Mutating a minibinder against an LCCL domain-containing protein

The target is an LCCL domain-containing protein from Hucho hucho.

Target sequence: QIIVYVCVCVVTHYPPTTPSVVPAIECDVRAGKINLPEFIAKCPSDCKQTKSQIYGTGVFASISSICNAAIHSGVITNSGGKVIVRKMAGQNIYRGSNSHGLRSLSLPKWRESFVVSVGKPKKGVIYPSTLDYIPSRPTYSKTGEVEFFF

Starting binder, 94 residues: SLKEELEQFIKSFKDMLFEDQSEFLSLGGAQYALKDILKEDSSYSKEEQKLILDTIDYFKQMARIVRKKGLSEEEKEKEVSALLEKLIKFVASQ

Co-folded model of the target and the binder:
């Protein structure tokens, strides 16, 4: 039947596309949201324009965005790229500065820090899955303030 | 302990306010840090959660002072410093 052949061609024309490229993280993803001690992140272009907050210089408080910390450190440009994030013990002080066209802020003691680098990751260092993300809780929400429940 | 962590946080913030880092300080950043502590509080009691929320409210009050029209920078710094002292005493009493 002509209809059967047309339907088979349309339905089976493309097998489901399996992604072969790791998607970039959002510009505002903070290192503290990812529950891995060390991981790879792909930063998209144009994170500088988002002005996502960063705290520290060289070593950043984990409430800082990964991609803008990477730009501030000079390890990638605003074109984005792959970075290696290594979590570390918290510091008693994080000193803000202006670097690579970004302003970071100062912060007192914070329990967790990270550094960013480029190059070949160590064996076993992976891209985070969705299961590695720590969900947000609306613990300080009152009236009318929007919170994410992921 | 949470009390000791908050005292250390507040004292460090106060010290930086009077140093060359004051231009990089953020009352909003301090609030974000404290809110993140609260989000990770699966073990915190209701009293401890309230202590964090009250601490955040002090930093919100400081932010309102900084945004006031008609105050000099010296007046803003004096009022913020006074609130920091009050906050240190409040947390210590808990």
């Amino acid at each position: 039947q002509i209809i059967v052949y047309v339907c088979v061609c349309v339905v089976t024309h493309y097998p489901p596309t399996t992604p072969s490229v790791v998607p970039a993280i959002e510009c505002d993803v903070r290192a503290g949201k990812i529950n891995l001690p060390e991981f790879i992140a792909k930063c998209p272009s144009d994170c500088k324009q988002t002005k996502s907050q960063i705290y520290g210089t060289g070593v950043f408080a984990s409430i800082s965005s990964i991609c803008n910390a990477a730009i501030h450190s000079g390890v990638i440009t605003n074109s984005g790229g792959k970075v290696i994030v290594r979590k570390m013990a918290g510091q008693n002080i994080y000193r803000g500065s202006n670097s690579h066209g970004l302003r970071s802020l100062s912060l007192p003691k914070w329990r967790e820090s990270f550094v960013v680098s480029v190059g070949k990751p160590k064996k076993g260092v992976i891209y985070p899955s969705t299961l590695d993300y720590i969900p947000s809780r609306p613990t300080y929400s009152k009236t009318g303030e929007v919170e994410f429940f992921f | 302990s949470l009390k000791e962590e908050l005292e250390q946080f507040i004292k460090s913030f106060k010290d930086m306010l009077f140093e060359d880092q004051s231009e990089f300080l953020s009352l909003g950043g301090a609030q974000y840090a404290l809110k993140d502590i609260l989000k990770e509080d699966s073990s915190y009691s209701k009293e401890e959660q309230k202590l964090i929320l009250d601490t955040i409210d002090y930093f919100k009050q400081m932010a309102r002072i900084v945004r006031k029209k008609g105050l000099s920078e010296e007046e803003k710094e004096k009022e913020v410093s006074a609130l920091l002292e009050k906050l240190i005493k409040f947390v210590a009493s808990q």

All structures and binding effects described here are computed, and none is measured.

1. The starting binder is the first reference, the design to beat. Its M16, in helix 1, rests against target I93, L107 and P108, while its K35, in helix 2, has no lasting contact. Does M16→Q + K35→F damage binding? Prediction: It probably does, and the reference stays. The variant cannot be placed on the target with confidence. A polar amide may be a poor substitute for methionine on this hydrophobic patch, though F35 could share the blame.

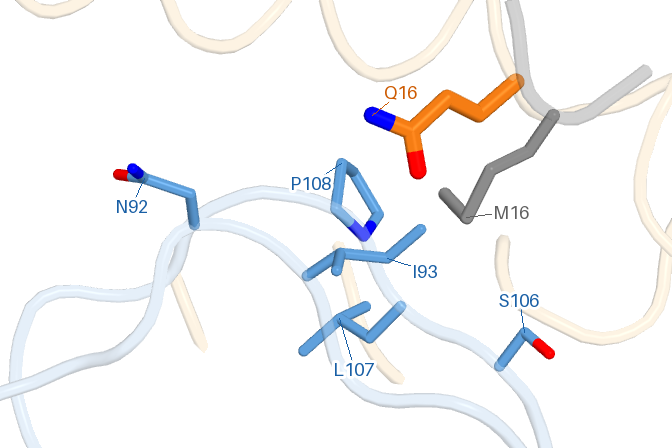
M16→Q beside target I93, L107 and P108, with the old side chain in gray, the new one in orange and target residues in blue. These views use one predicted model apiece and draw its polar contacts as dashes; the text follows the consensus of the predictions, so the two can differ.

2. Binder F9, in helix 1, lies against target P108, and binder A33, in helix 2, against target W110. Suppose F9→Y + A33→I is introduced. What happens to binding? Prediction: It weakens, so neither mutation is kept. No reliable bound arrangement emerges. Isoleucine may be too bulky where alanine meets the tryptophan, or the added hydroxyl of Y9 may sit badly in a nonpolar contact.

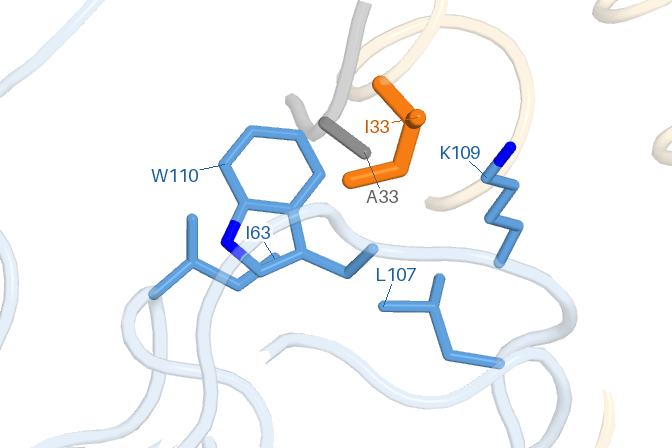
A33→I with target I63, L107, K109 and W110.

3. Binder F24, in helix 2, lies across target G96, S97, R103 and L105 and forms a backbone hydrogen bond with target S106. Binder K39 only grazes target R137. Would you keep F24→L + K39→G or drop it? Prediction: Drop it; binding suffers. Where the variant sits becomes uncertain. Leucine may cover this stretch less well than a flat ring, and glycine may loosen helix 2, but the step cannot separate these effects.

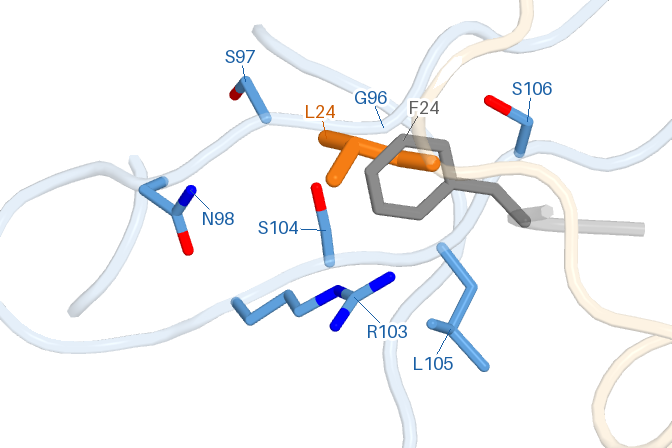
F24→L with target G96, S97, R103, L105 and S106.

4. The reference still has M16 against target I93, L107 and P108. If we make M16→I alone, do we lose affinity? Prediction: Yes, affinity falls, and M16 stays. The model finds no convincing placement. Since this is the only mutation, hydrophobicity alone seems insufficient here. Isoleucine branches close to the backbone, which may keep it from reaching across the patch as methionine does.

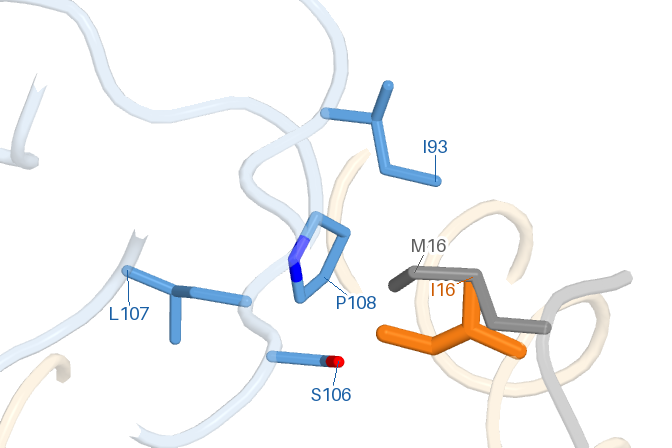
M16→I with target I93, S106, L107 and P108.

5. Binder F24 covers target G96, S97, R103 and L105, and binder D41, in a loop, brushes target R137. With budget only for variants that improve binding, does F24→M + D41→L qualify? Prediction: It doesn't; binding goes down, and the reference is unchanged. The complex is too uncertain to read contacts from. Flexible methionine may be a poor replacement for the rigid ring, and L41 removes a negative charge near an arginine. Either could matter.

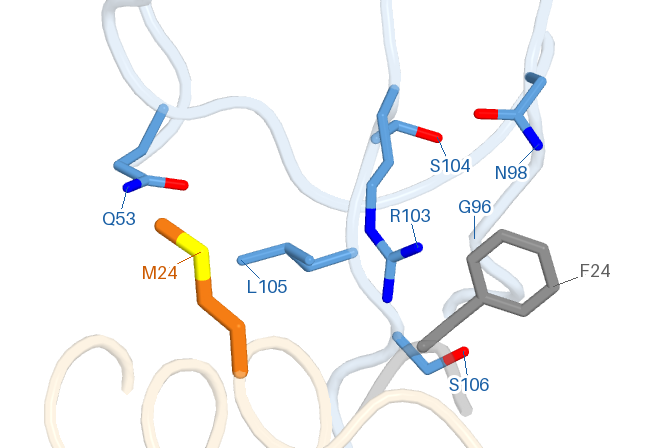
F24→M with target G96, R103, L105 and S106, the variant overlaid on the earlier design's pose.

6. Binder Q8, in helix 1, makes only glancing contact with target K109, as does binder K39, in helix 2, with target R137. What's the likely effect of Q8→N + K39→D? Prediction: Likely a gain in binding, and this variant becomes the reference. N8 has no lasting contact. D39 forms a salt bridge with target K33, lies against target S136 and hydrogen-bonds to the backbone of target R137. Binder K35 now also bonds to that backbone and touches target T139. Reversing the charge beside a basic surface is a plausible explanation, although D39 is not tested alone.

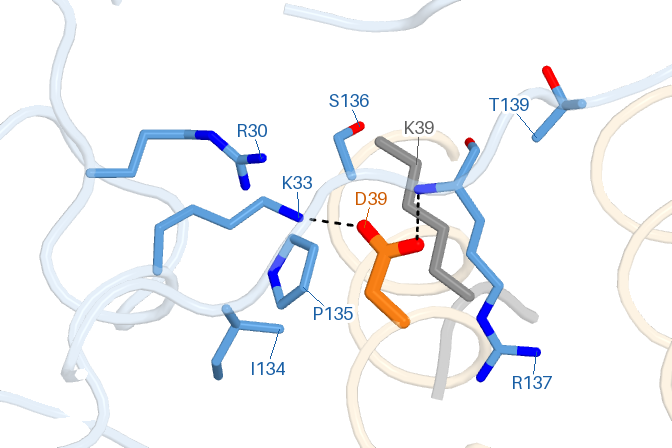
K39→D with target R30, K33, S136 and R137.

7. Binder F13, in helix 1, sits against target P108, and binder Q49, in helix 3, just reaches target R137. Assess whether F13→R + Q49→K damages binding. Prediction: It does, severely, and both mutations are discarded. No dependable pose remains. Arginine replaces a favorable ring-on-proline contact with a charged group that is costly to bury, while K49 may be repelled by target R137.

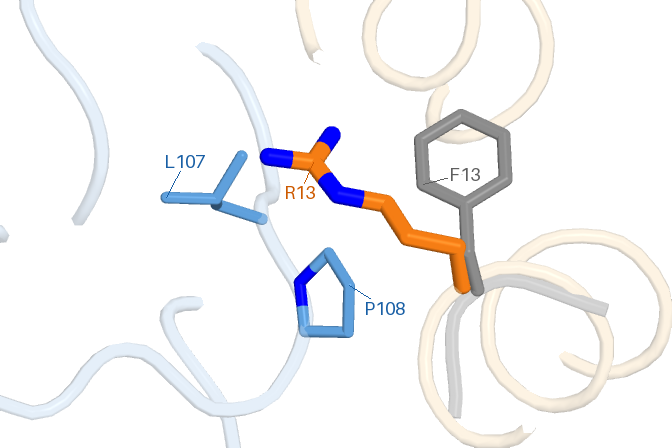
F13→R with target L107 and P108, the variant overlaid on the earlier design's pose.

8. Binder L2, at the start of helix 1, has no regular contact with the target. Suppose it changes by L2→I. What happens to binding? Prediction: It weakens, so L2 stays. I2 makes no regular contact either, and the interface does not explain the loss. An effect on the binder's own helix is possible.

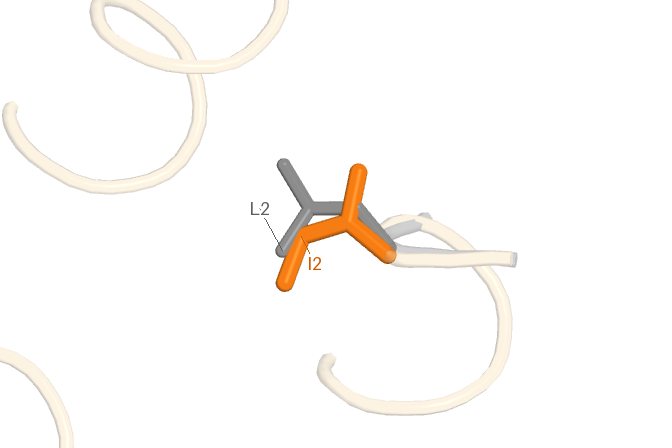
L2→I, with no target residue close enough to draw.

9. In the current reference, binder F24 touches target G96, R103 and S106, with a backbone hydrogen bond to the last. Binder I37, also in helix 2, leans on target W110. Is F24→Y + I37→E one to keep or drop? Prediction: Drop it; binding suffers badly. The variant has no well-defined position on the target. Glutamate puts a charge where a hydrocarbon side chain meets the tryptophan, which seems costly. Tyrosine preserves the ring at position 24, but its hydroxyl may also interfere.

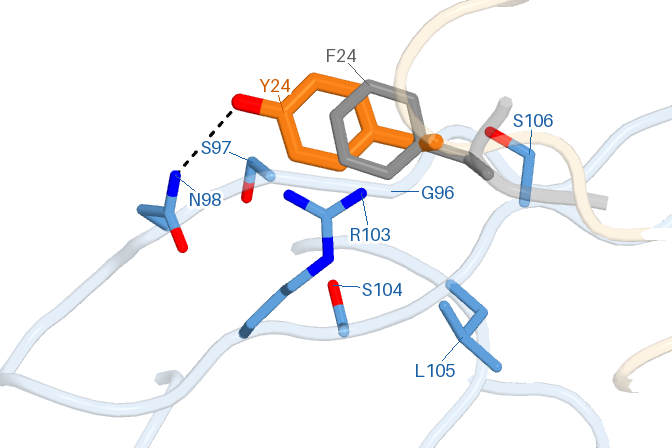
F24→Y with target G96, R103, L105 and S106.

10. In helix 2, binder Q31 rests on target F149 and binder A33 on target W110. If we make Q31→G + A33→L, do we lose affinity? Prediction: Yes, a great deal, and the reference stands. The model cannot settle how the proteins meet. As in step 2, a larger residue at position 33 may crowd the tryptophan. Glycine also removes the side chain that meets target F149 and may destabilize the helix.

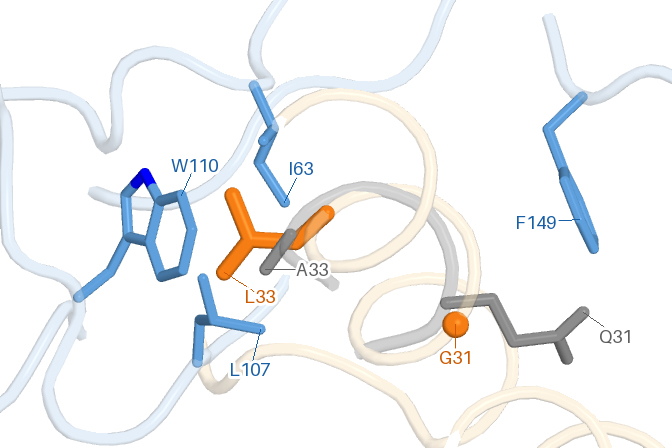
Q31→G + A33→L with target I63, L107, W110 and F149, the variant overlaid on the earlier design's pose.

11. Binder D39 pairs with target K33, touches target S136 and bonds to the backbone of target R137. Binder K60, in helix 3, forms a salt bridge with target E147. If only improved binders are worth paying for, does D39→T + K60→M qualify? Prediction: It doesn't; binding drops sharply, so D39 and K60 remain. No trustworthy complex is found. Both replacements are neutral and cannot form the original salt bridges, which likely explains the loss without showing which matters more.

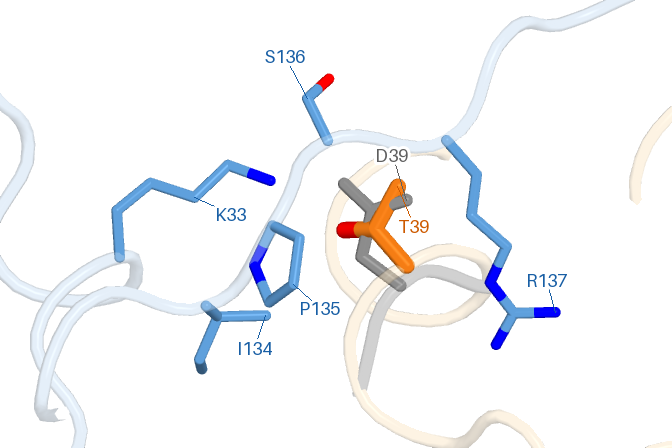
D39→T with target K33, S136 and R137, the variant overlaid on the earlier design's pose.

12. Binder M16 lies against target I93, S106, L107 and P108. Binder E40, in helix 2, forms a salt bridge with target R111 but also sits near the like charge of target E112. What's the likely effect of M16→F + E40→S? Prediction: Likely a large gain in binding, making this the new reference. F16 touches the same residues as methionine, and S40 hydrogen-bonds to target R111. Further hydrogen bonds join the backbone of binder G29 to target Y55, and binder Q49 to target R137. The broad ring may fill the patch better than methionine, glutamine or isoleucine, while serine may hold the arginine without repelling the glutamate. Neither mutation can be credited alone.

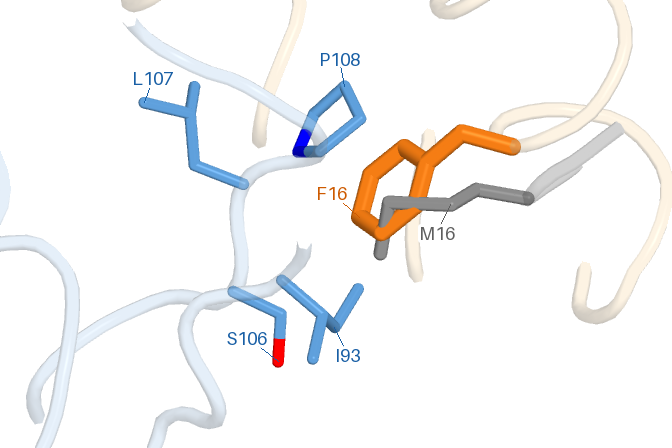
M16→F with target I93, S106, L107 and P108.

13. Neither binder L27, in helix 2, nor binder Y44, in a loop, touches the target consistently. Does L27→K + Y44→L damage binding? Prediction: It does, heavily, and the variant is set aside. K27 touches target L105, and its backbone hydrogen-bonds to target Q53, while L44 has no lasting contact. Binder F9 and S12 gain contacts with target P108, and S12 bonds to the backbone of target K109. However, the hydrogen bonds from binder G29 to target Y55 and from binder Q49 to target R137 disappear. The binder may have shifted into a poorer fit, though these contacts hardly explain so large a loss.

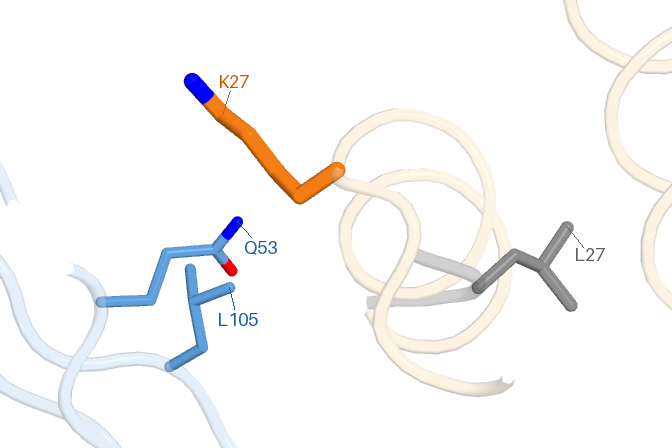
L27→K with target Q53 and L105, the old binder overlaid on the new pose.

14. Binder E79, in helix 4, has no stable contact with the target. Suppose E79→R is introduced. How does binding respond? Prediction: Probably little change at all, so the reference keeps E79. R79 has no stable contact either, which may be why the charge reversal is tolerated.

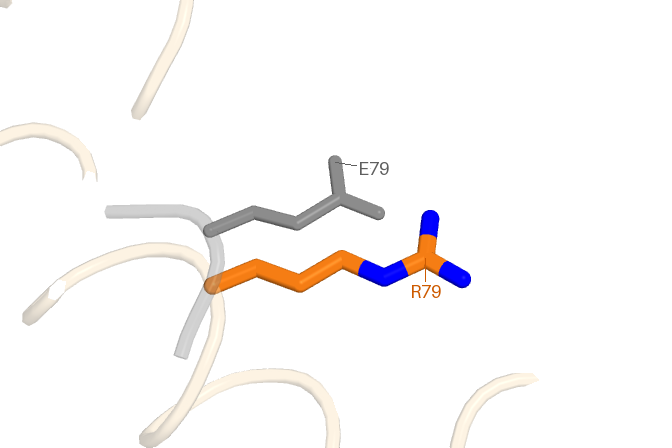
E79→R, with no target residue near enough to show.

15. In helix 2, binder S26 hydrogen-bonds to the backbone of target S106, and binder A33 still meets target W110. Would you keep S26→M + A33→W or drop it? Prediction: Drop it; binding is much weaker. The bound arrangement becomes unclear. Methionine lacks serine's hydroxyl for the hydrogen bond, and tryptophan needs far more room than alanine. Crowding at position 33 would fit steps 2 and 10 too, although each includes another mutation.

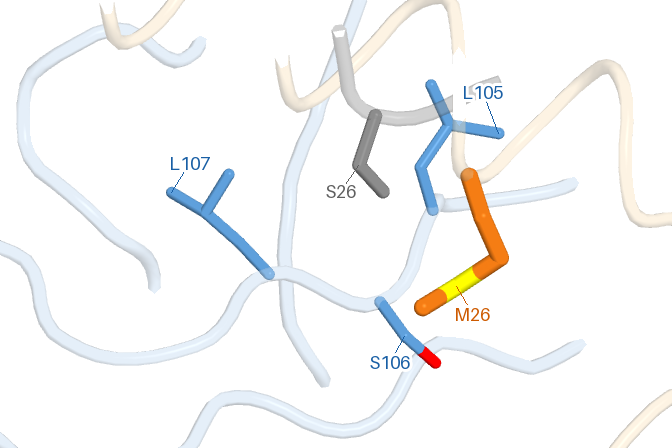
S26→M with target L105, S106 and L107.

16. Binder E19, in the loop between helices 1 and 2, makes no persistent target contact. If we make E19→S, do we lose affinity? Prediction: No, we gain it, and the variant becomes the reference. S19 has no persistent contact itself, but nearby binder E23 now forms a salt bridge with target R103 and lies against target L105. The effect seems indirect, perhaps because serine lets the loop settle with E23 better placed.

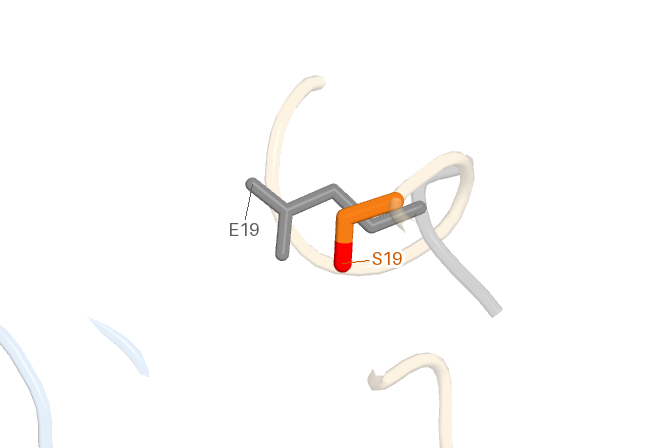
E19→S, with no target residue within drawing range.

The best design overall is the reference after step 16, carrying Q8→N + M16→F + E19→S + K39→D + E40→S. It is predicted to bind far better than the starting binder, and its interface is modelled with confidence.

Final binder: SLKEELENFIKSFKDFLFSDQSEFLSLGGAQYALKDILDSDSSYSKEEQKLILDTIDYFKQMARIVRKKGLSEEEKEKEVSALLEKLIKFVASQ

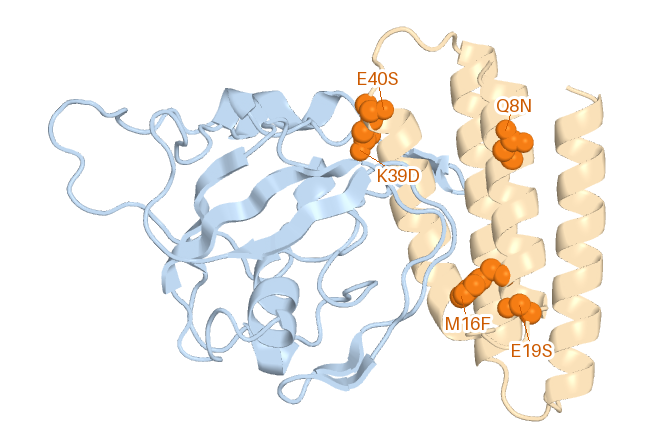
The final complex, with the target in pale blue, the binder in pale orange and the side chains that differ from the start as orange spheres.

What does this target want from a binder? The predictions favor a hydrophobic center. Binder F13 and F16 cover target L107 and P108, with F16 also reaching target I93, while binder F9, A33 and I37 meet target W110. This suggests aromatic rings at positions 9, 13 and 16, a small residue at 33 and a nonpolar one at 37.

Around that center, the predictions favor complementary charges. Binder E5, E23, D36, D39 and D57 pair with target R111, R103, R30, K33 and K142, respectively, and binder K60 pairs with target E147. Hydrogen bonds from binder S26 to the backbone of target S106, from binder S40 to target R111, and from binder K35 and Q49 to target R137 call for polar side chains there. Serine is also favored over glutamate at loop position 19.

The predictions argue against isoleucine or glutamine at binder position 16, bulk at 26 or 33, charge at 13 or 37, and neutral residues at 39 and 60. Most of these warnings come from paired mutations, so the individual causes are inferred. F24 is not among the final contacts, yet every variant replacing it is predicted to bind worse. Even residues without steady target contacts deserve care, as the computed losses on changing L2, or L27 and Y44 together, suggest.